Mutating a minibinder against a Curtobacterium hydrolase

The surface that the binder covers on this Curtobacterium hydrolase is largely hydrophobic, made up of strands rich in leucine and valine together with neighbouring loops. The binder has 74 residues and presents mostly β-strands to it. All structures and outcomes here come from computation, and no affinity has been measured.

Target sequence: MLDLFGLRVPPHRSDELWGDSAFEHPPVAGVKNLDLVLFNETDHAWGAHVALMVPTGLLHLSAEVGRPTLWQWSDFSLRTRYRTVIGAVRIVR

Starting binder sequence: MPRPIRVYVSPDGRFFVAVQRISDDEFLAIALAFDPPITVNAYRVPVGRPFEVPDGRGVRRFRIDDDGTLVYVD

Here is the predicted structure of the unmutated complex.
């Protein structure tokens, strides 16, 4: 049931986002705009980096660039820190 | 045809809001606060109806106008 002022989603850390069965976890090939994508060096969700899928790429706060940055999938895969795509999280659909 | 998505980024880059109209009357807003760890909040809000978003430091109050513009509400 939706709240009149909005759907409430509790604040989540990246590992909590991945572990929460209340969210849909689409396959990476099925990622859509407004899905979150989690990256890590390993396949563990702890400490995973989060990006937001938008029409022009993956929007994230890049520690490397030091500011909000639009990357393509290949930009993540070229770096050891982001080489593993943990998966996607769909909050609302 | 997918409805357009607008993305708003705070001046310090630690707060994003993505906005998409989902019907004649409502918008979807997804807010990310990058004050490690990341905080994610999602809202279904009527056009013009104020809603509050945590940004890691406090709360910001917004509305979304009929054209999809995210507007601060004081």
């Amino acid at each position: 049931m939706l709240d009149l002022f909005g759907l409430r989603v509790p604040p989540h850390r990246s590992d909590e986002l991945w572990g929460d069965s209340a969210f849909e976890h689409p396959p990476v090939a099925g990622v859509k705009n407004l899905d979150l994508v989690l990256f890590n060096e390993t396949d563990h969700a702890w400490g995973a980096h989060v990006a937001l899928m938008v029409p022009t790429g993956l929007l994230h706060l890049s520690a490397e660039v030091g500011r909000p940055t639009l990357w393509q999938w290949s930009d993540f895969s070229l770096r050891t820190r982001y080489r593993t795509v943990i998966g996607a999280v769909r909050i609302v659909r | 045809m997918p409805r357009p998505i607008r993305v708003y980024v705070s001046p310090d880059g630690r707060f994003f809001v993505a906005v998409q109209r989902i019907s004649d009357d409502e918008f979807l807003a997804i807010a990310l606060a990058f004050d490690p760890p990341i905080t994610v909040n999602a809202y279904r809000v009527p056009v013009g109806r104020p809603f509050e978003v945590p940004d890691g430091r406090g709360v910001r109050r917004f509305r979304i106008d009929d054209d999809g513009t995210l507007v601060y509400v004081d």

Each candidate carries mutations in the binder and is compared with the parent sequence, the best design up to that point.

1. The I30V variant is predicted to bind about as strongly as the parent sequence. On the binder's third strand, Ile30 rests against target Leu34, and valine keeps that contact despite being one carbon smaller. Ile30 stays.

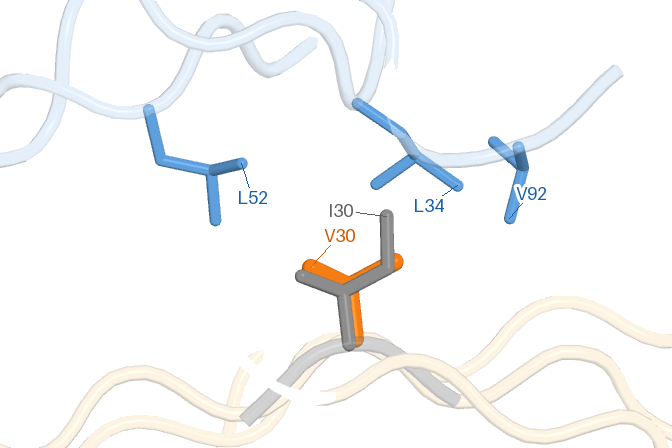
I30V near target Leu34, Leu52 and Val92, with the old side chain gray, the new one orange and target residues blue. Only one of the repeated predictions is pictured each time, with dashes for its possible hydrogen bonds; the description keeps to bonds found in a majority of the models.

2. The bottom line on I38Q/N41Q is improved predicted binding. The binder's loop residue Ile38 lay against target Val50, whereas glutamine hydrogen-bonds to that residue's backbone. On the fourth strand, Asn41 only grazed target Val9, and the longer Gln41 meets Pro11. Binder Phe16 and Ile30 also gain target Leu52, while Leu32 trades target Leu36 for Val50 and Arg14 loosens from target Leu61. The hydrogen bond may help seat the sheet, but neither mutation can be credited alone. Both enter the parent sequence.

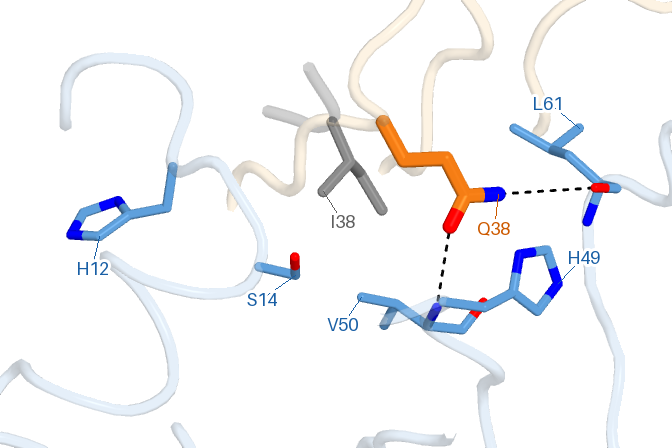
I38Q beside target His12, Ser14, His49, Val50 and Leu61.

3. With I30L, predicted affinity for the target falls sharply. Binder Ile30 sits against target Leu34 and Leu52, and the leucine variant yields no reliable model of the complex. Leucine is the same size but branches farther from the backbone, so it may fit poorly among its present neighbours. The mutation is dropped.

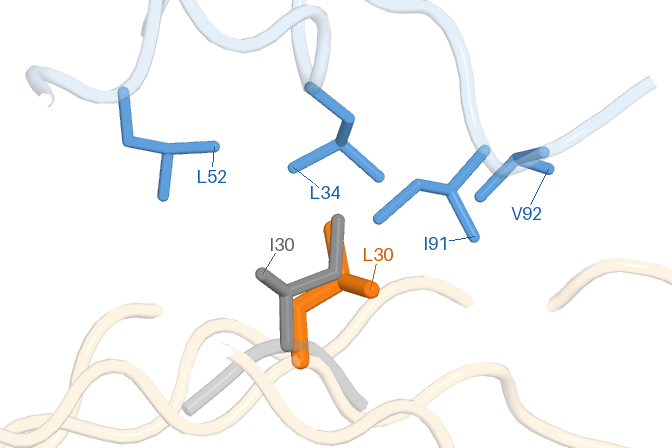
I30L among target Leu34, Leu52, Ile91 and Val92.

4. The modelled interaction between the target and the F34D variant benefits. This binder loop position touches target Leu61 as either phenylalanine or aspartate, so the ring appears dispensable. The gain shows up elsewhere, as binder Ala42 now meets target Val9 and forms a backbone hydrogen bond with it. Aspartate often suits turns and may let the fourth strand settle, though the contacts do not establish that link. F34D is carried forward.

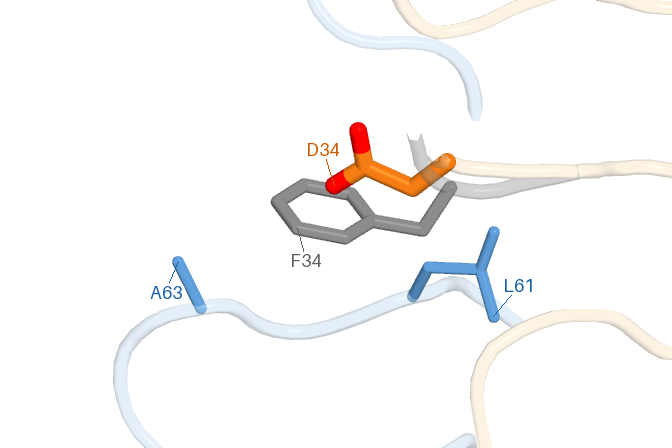
F34D next to target Leu61 and Ala63.

5. The F16H/Q20L variant is expected to bind far less strongly. Both positions lie on the binder's second strand, where Phe16 spans target Leu52, Leu59, His60, Leu61 and Pro68, and Gln20 touches target Leu34. With the mutations, no dependable binding arrangement emerges. A polar histidine in such a greasy patch is the likelier culprit, but Q20L could contribute. Neither is kept.

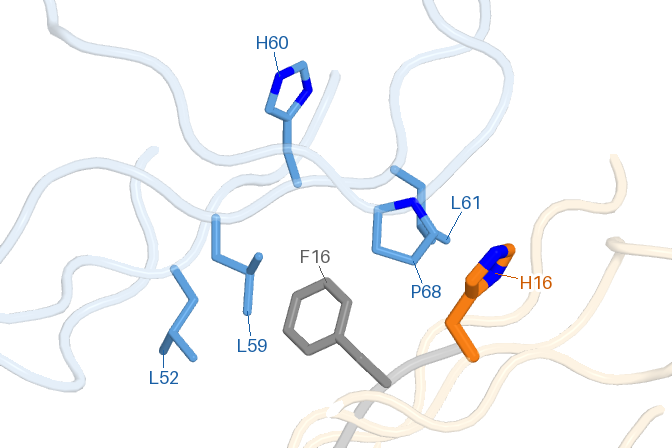
F16H against target Leu52, Leu59, His60, Leu61 and Pro68.

6. For V9F, the verdict is essentially unchanged predicted binding. Val9, on the binder's first strand, contacts target Pro68, and phenylalanine extends that reach to Leu59. There is apparently room for a ring, but little reward for it, so Val9 remains.

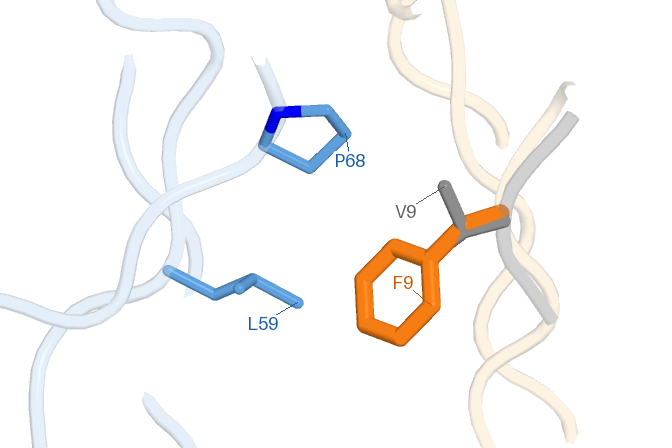
V9F beside target Leu59 and Pro68.

7. Given L28M/A42G, affinity for the target is predicted to decrease. On the binder's third strand, methionine preserves the contact of Leu28 with target Val92. On the fourth, glycine retains the backbone hydrogen bond to target Val9 but loses alanine's nonpolar contacts with Val9 and Ile91. The missing methyl group and a floppier strand are plausible causes, although the methionine cannot be cleared. The parent sequence stands.

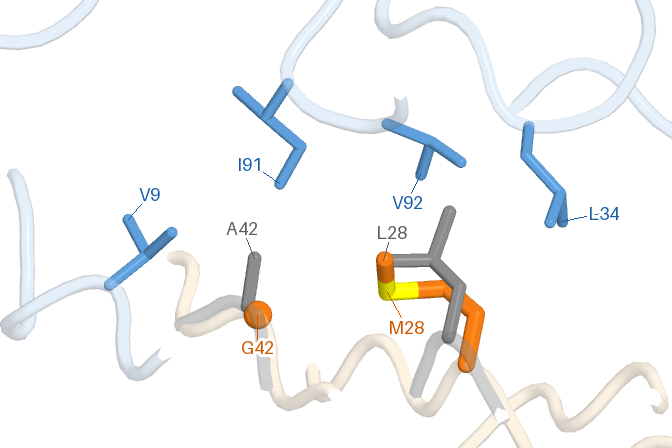
A42G and L28M with target Val9, Leu34, Ile91 and Val92.

8. The predicted interaction with the R14M/L32W variant suffers badly. Binder Arg14, in a loop, only brushes target Leu61, while Leu32 on the third strand lies against target Val50. The variant cannot be placed on the target with any certainty. Tryptophan may be too bulky for the space between the proteins, but its effect is not separated from that of R14M. Both are discarded.

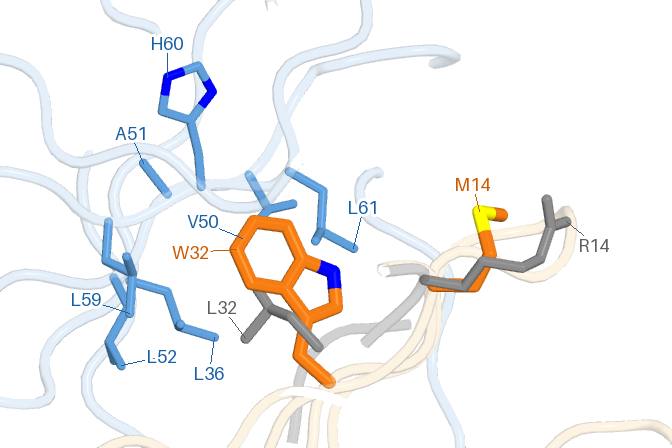
L32W and R14M near target Leu36, Val50, Ala51, Leu52, Leu59, His60 and Leu61.

9. The V45Y variant is expected to bind less strongly. Neither valine nor tyrosine at this position on the binder's fourth strand makes a persistent contact with the target, so the contacts do not explain the loss. Val45 is retained.

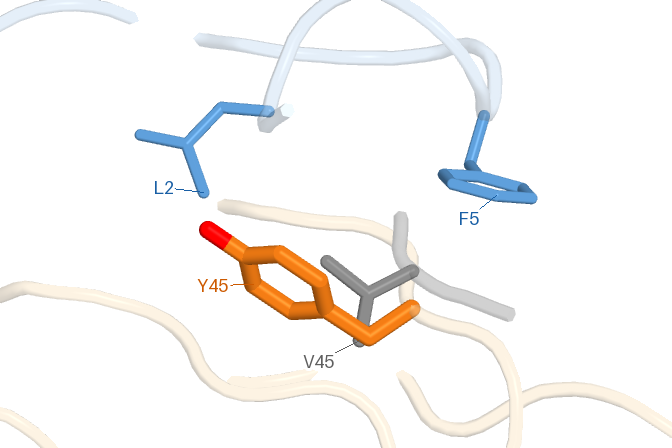
V45Y near target Leu2 and Phe5.

10. The net result of A18G/I30L is about the same predicted binding. Position 18, on the binder's second strand, only skims target Leu34 and Leu52 as either residue. Leu30 keeps target Leu34 and exchanges Leu52 for Ile91. Binder Ile22 and Leu28 reach target Arg93 and Leu32 regains Leu36, but Leu28 leaves Val92 and Ala42 loses its hydrogen bond to Val9. Glycine may make room for the leucine that fared so poorly in candidate 3, though the parent sequence has also acquired F34D since then. The pair is not adopted.

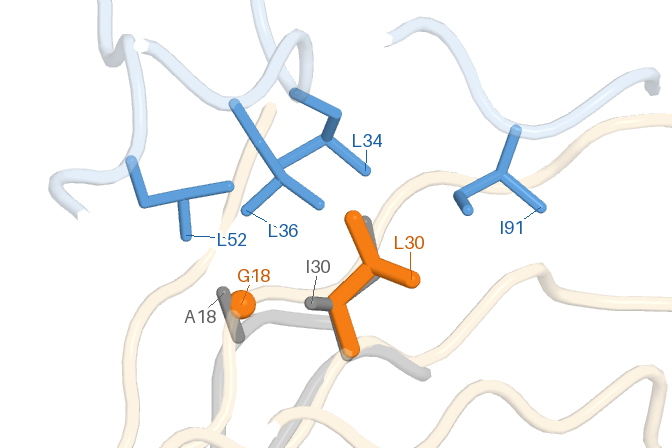
I30L and A18G with target Leu34, Leu36, Leu52 and Ile91.

11. With R44E, computed affinity for the target increases. Arg44, on the binder's fourth strand, touched target Leu7 and hydrogen-bonded to it through the backbone. Glu44 pairs with target Gly6 instead and lies along Arg8, forming a salt bridge. Binder Ala42 adds a backbone hydrogen bond to Arg8, Tyr43 meets Gly6 and Leu32 reaches Leu61, while Thr39 leaves Pro11. Removing a positive charge near Arg8 may let the two chains pair more closely. R44E joins the parent sequence.

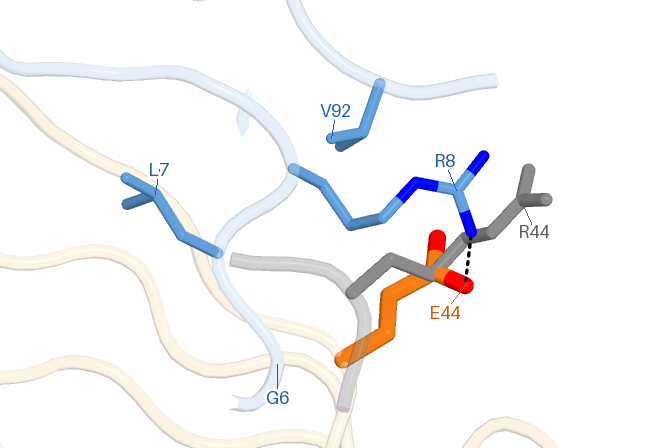
R44E alongside target Gly6, Leu7, Arg8 and Val92.

12. The computed interaction with the L32P variant deteriorates severely. Binder Leu32 bridges target Val50 and Leu61, and with proline there is no trustworthy docked structure. Proline lacks both leucine's reach and the backbone amide hydrogen used in sheet pairing, so it probably disturbs the third strand itself. Leu32 stays.

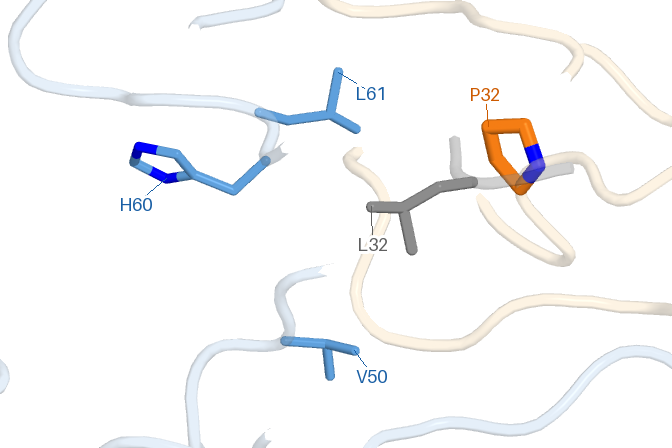
L32P, laid onto the parent's pose, near target Val50, His60 and Leu61.

13. The P54V variant is predicted to bind about as well as its parent. On the binder's fifth strand, proline and valine both touch target Leu2, and either small nonpolar side chain seems adequate. The parent sequence keeps Pro54.

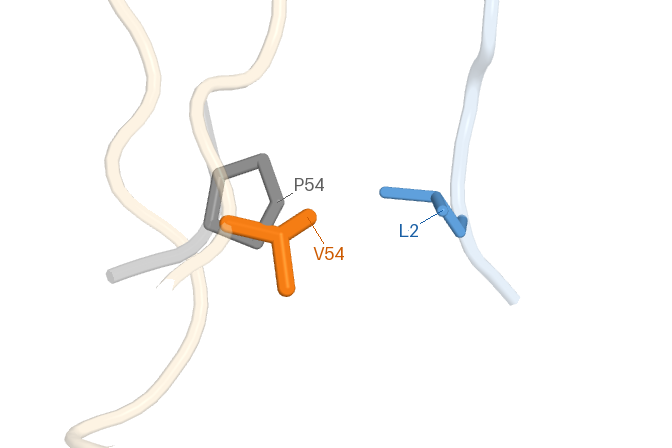
P54V beside target Leu2.

14. The bottom line on P50L is poorer predicted binding. This binder loop position makes only glancing contact with target Phe5, before and after. Nearby, however, binder Val45 loses Phe5, and Glu52 gives up its contact and hydrogen bond with target Asp3, touching Leu4 instead. Proline's rigidity may hold the loop in a shape that accommodates the target's N-terminus. Pro50 is retained.

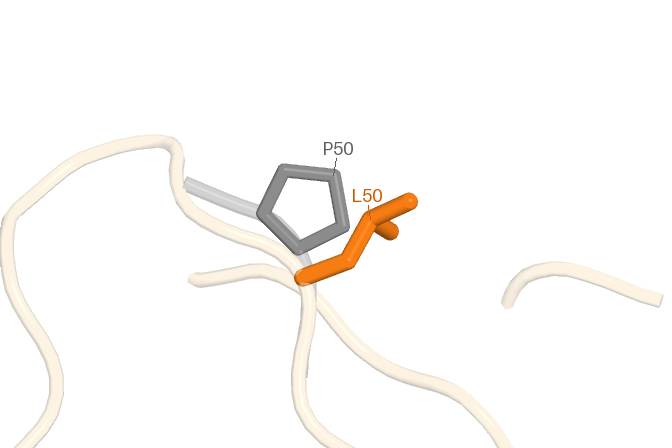
P50L, with no target residue close enough to be drawn.

15. With E44I, affinity for the target is expected to stay put. Isoleucine keeps the backbone hydrogen bond to target Gly6 and still lies along Arg8, although the salt bridge is gone and binder Leu32 loses target Val50 and Leu61. This suggests that the gain in candidate 11 owed more to removing arginine than to the ion pair, or that isoleucine's preference for strands compensates. Glu44 remains.

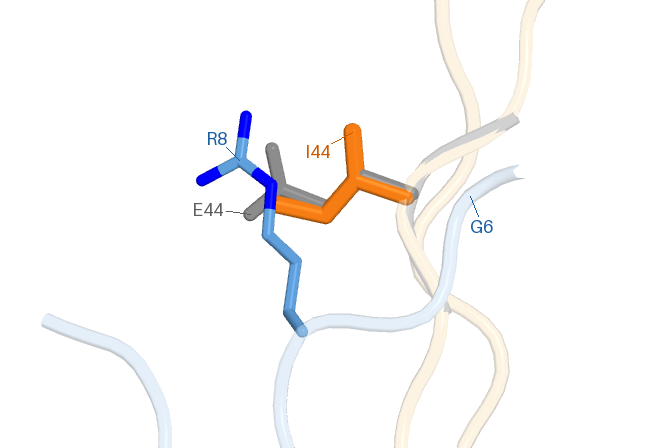
E44I with target Gly6 and Arg8.

16. The modelled interaction between the target and the A42Y variant suffers. Binder Ala42 nestles against target Val9 and forms backbone hydrogen bonds with Arg8 and Val9. Tyrosine reaches target Phe23 and Ile91 but forfeits those interactions. Binder Thr39 regains Pro11, while Glu44 loses its bond to Gly6, Tyr43 leaves Leu7 and Leu32 leaves Leu61. The ring seems to pry the paired backbones apart, and the mutation is rejected.

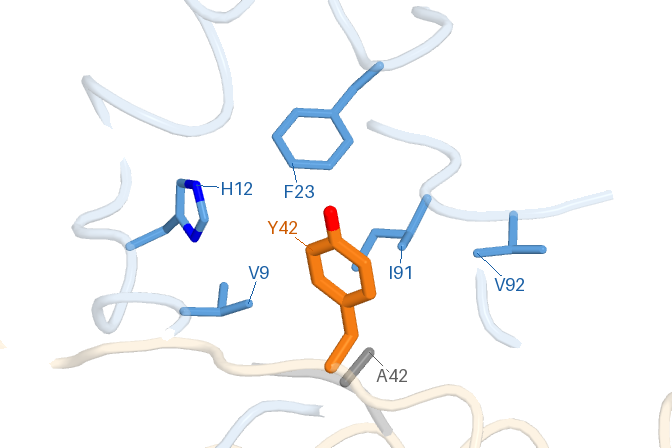
A42Y among target Val9, His12, Phe23, Ile91 and Val92.

17. The F16L variant is predicted to bind less strongly. Leucine holds on to target Leu59 and Leu61 but loses Leu52, His60 and Pro68. New contacts from binder Ile5 to target Val54 and from Leu28 to target Leu34 do not make up the difference. The patch appears to want a broad ring as well as hydrophobicity, consistent with the histidine result. Phe16 stays.

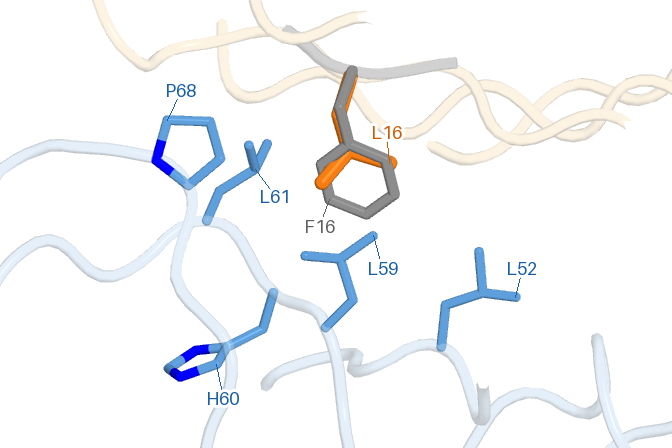
F16L against target Leu52, Leu59, His60, Leu61 and Pro68.

The best design overall is candidate 11, which carries F34D/I38Q/N41Q/R44E. Its interface is modelled with confidence, and it is predicted to bind far better than the starting design.

Final binder sequence: MPRPIRVYVSPDGRFFVAVQRISDDEFLAIALADDPPQTVQAYEVPVGRPFEVPDGRGVRRFRIDDDGTLVYVD

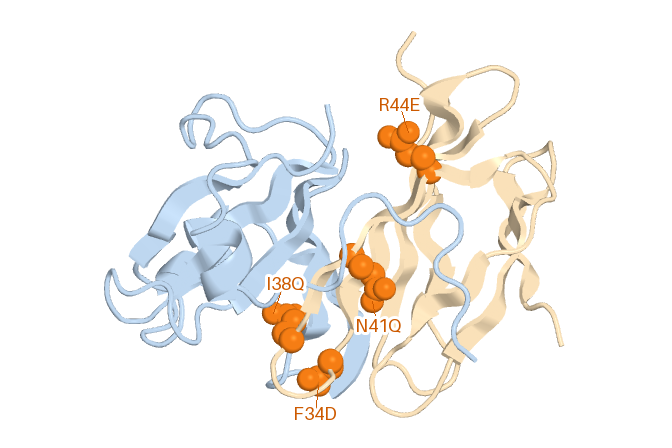
The final complex, with the target pale blue, the binder pale orange and side chains that differ from the start as orange spheres.

For this target, the predictions favor a binder that covers its hydrophobic strands with well-fitted side chains. That means phenylalanine at binder position 16 over target Leu52, Leu59 and Pro68, isoleucine or valine at 30 against target Leu34, and leucine at 32 between target Val50 and Leu61. At the margins, they favor aspartate over phenylalanine at 34 and the glutamine pair at 38 and 41, with Gln38 bonding to the target's backbone.

They also favor backbone pairing between the binder's fourth strand and the target's loop from Gly6 to His12. This goes with a small alanine at binder position 42 and, at 44, glutamate or isoleucine facing target Arg8. Binder Val45 and Pro50, near the target's N-terminus, are best retained, while positions 9 and 54 tolerate the hydrophobic swaps tried.

The models argue against arginine at 44, tyrosine at 42 or 45, a smaller side chain at 16, proline at 32, and leucine at 30 without accompanying changes. Histidine at 16, tryptophan at 32 and glycine at 42 are also suspect, though each was tried only alongside another mutation.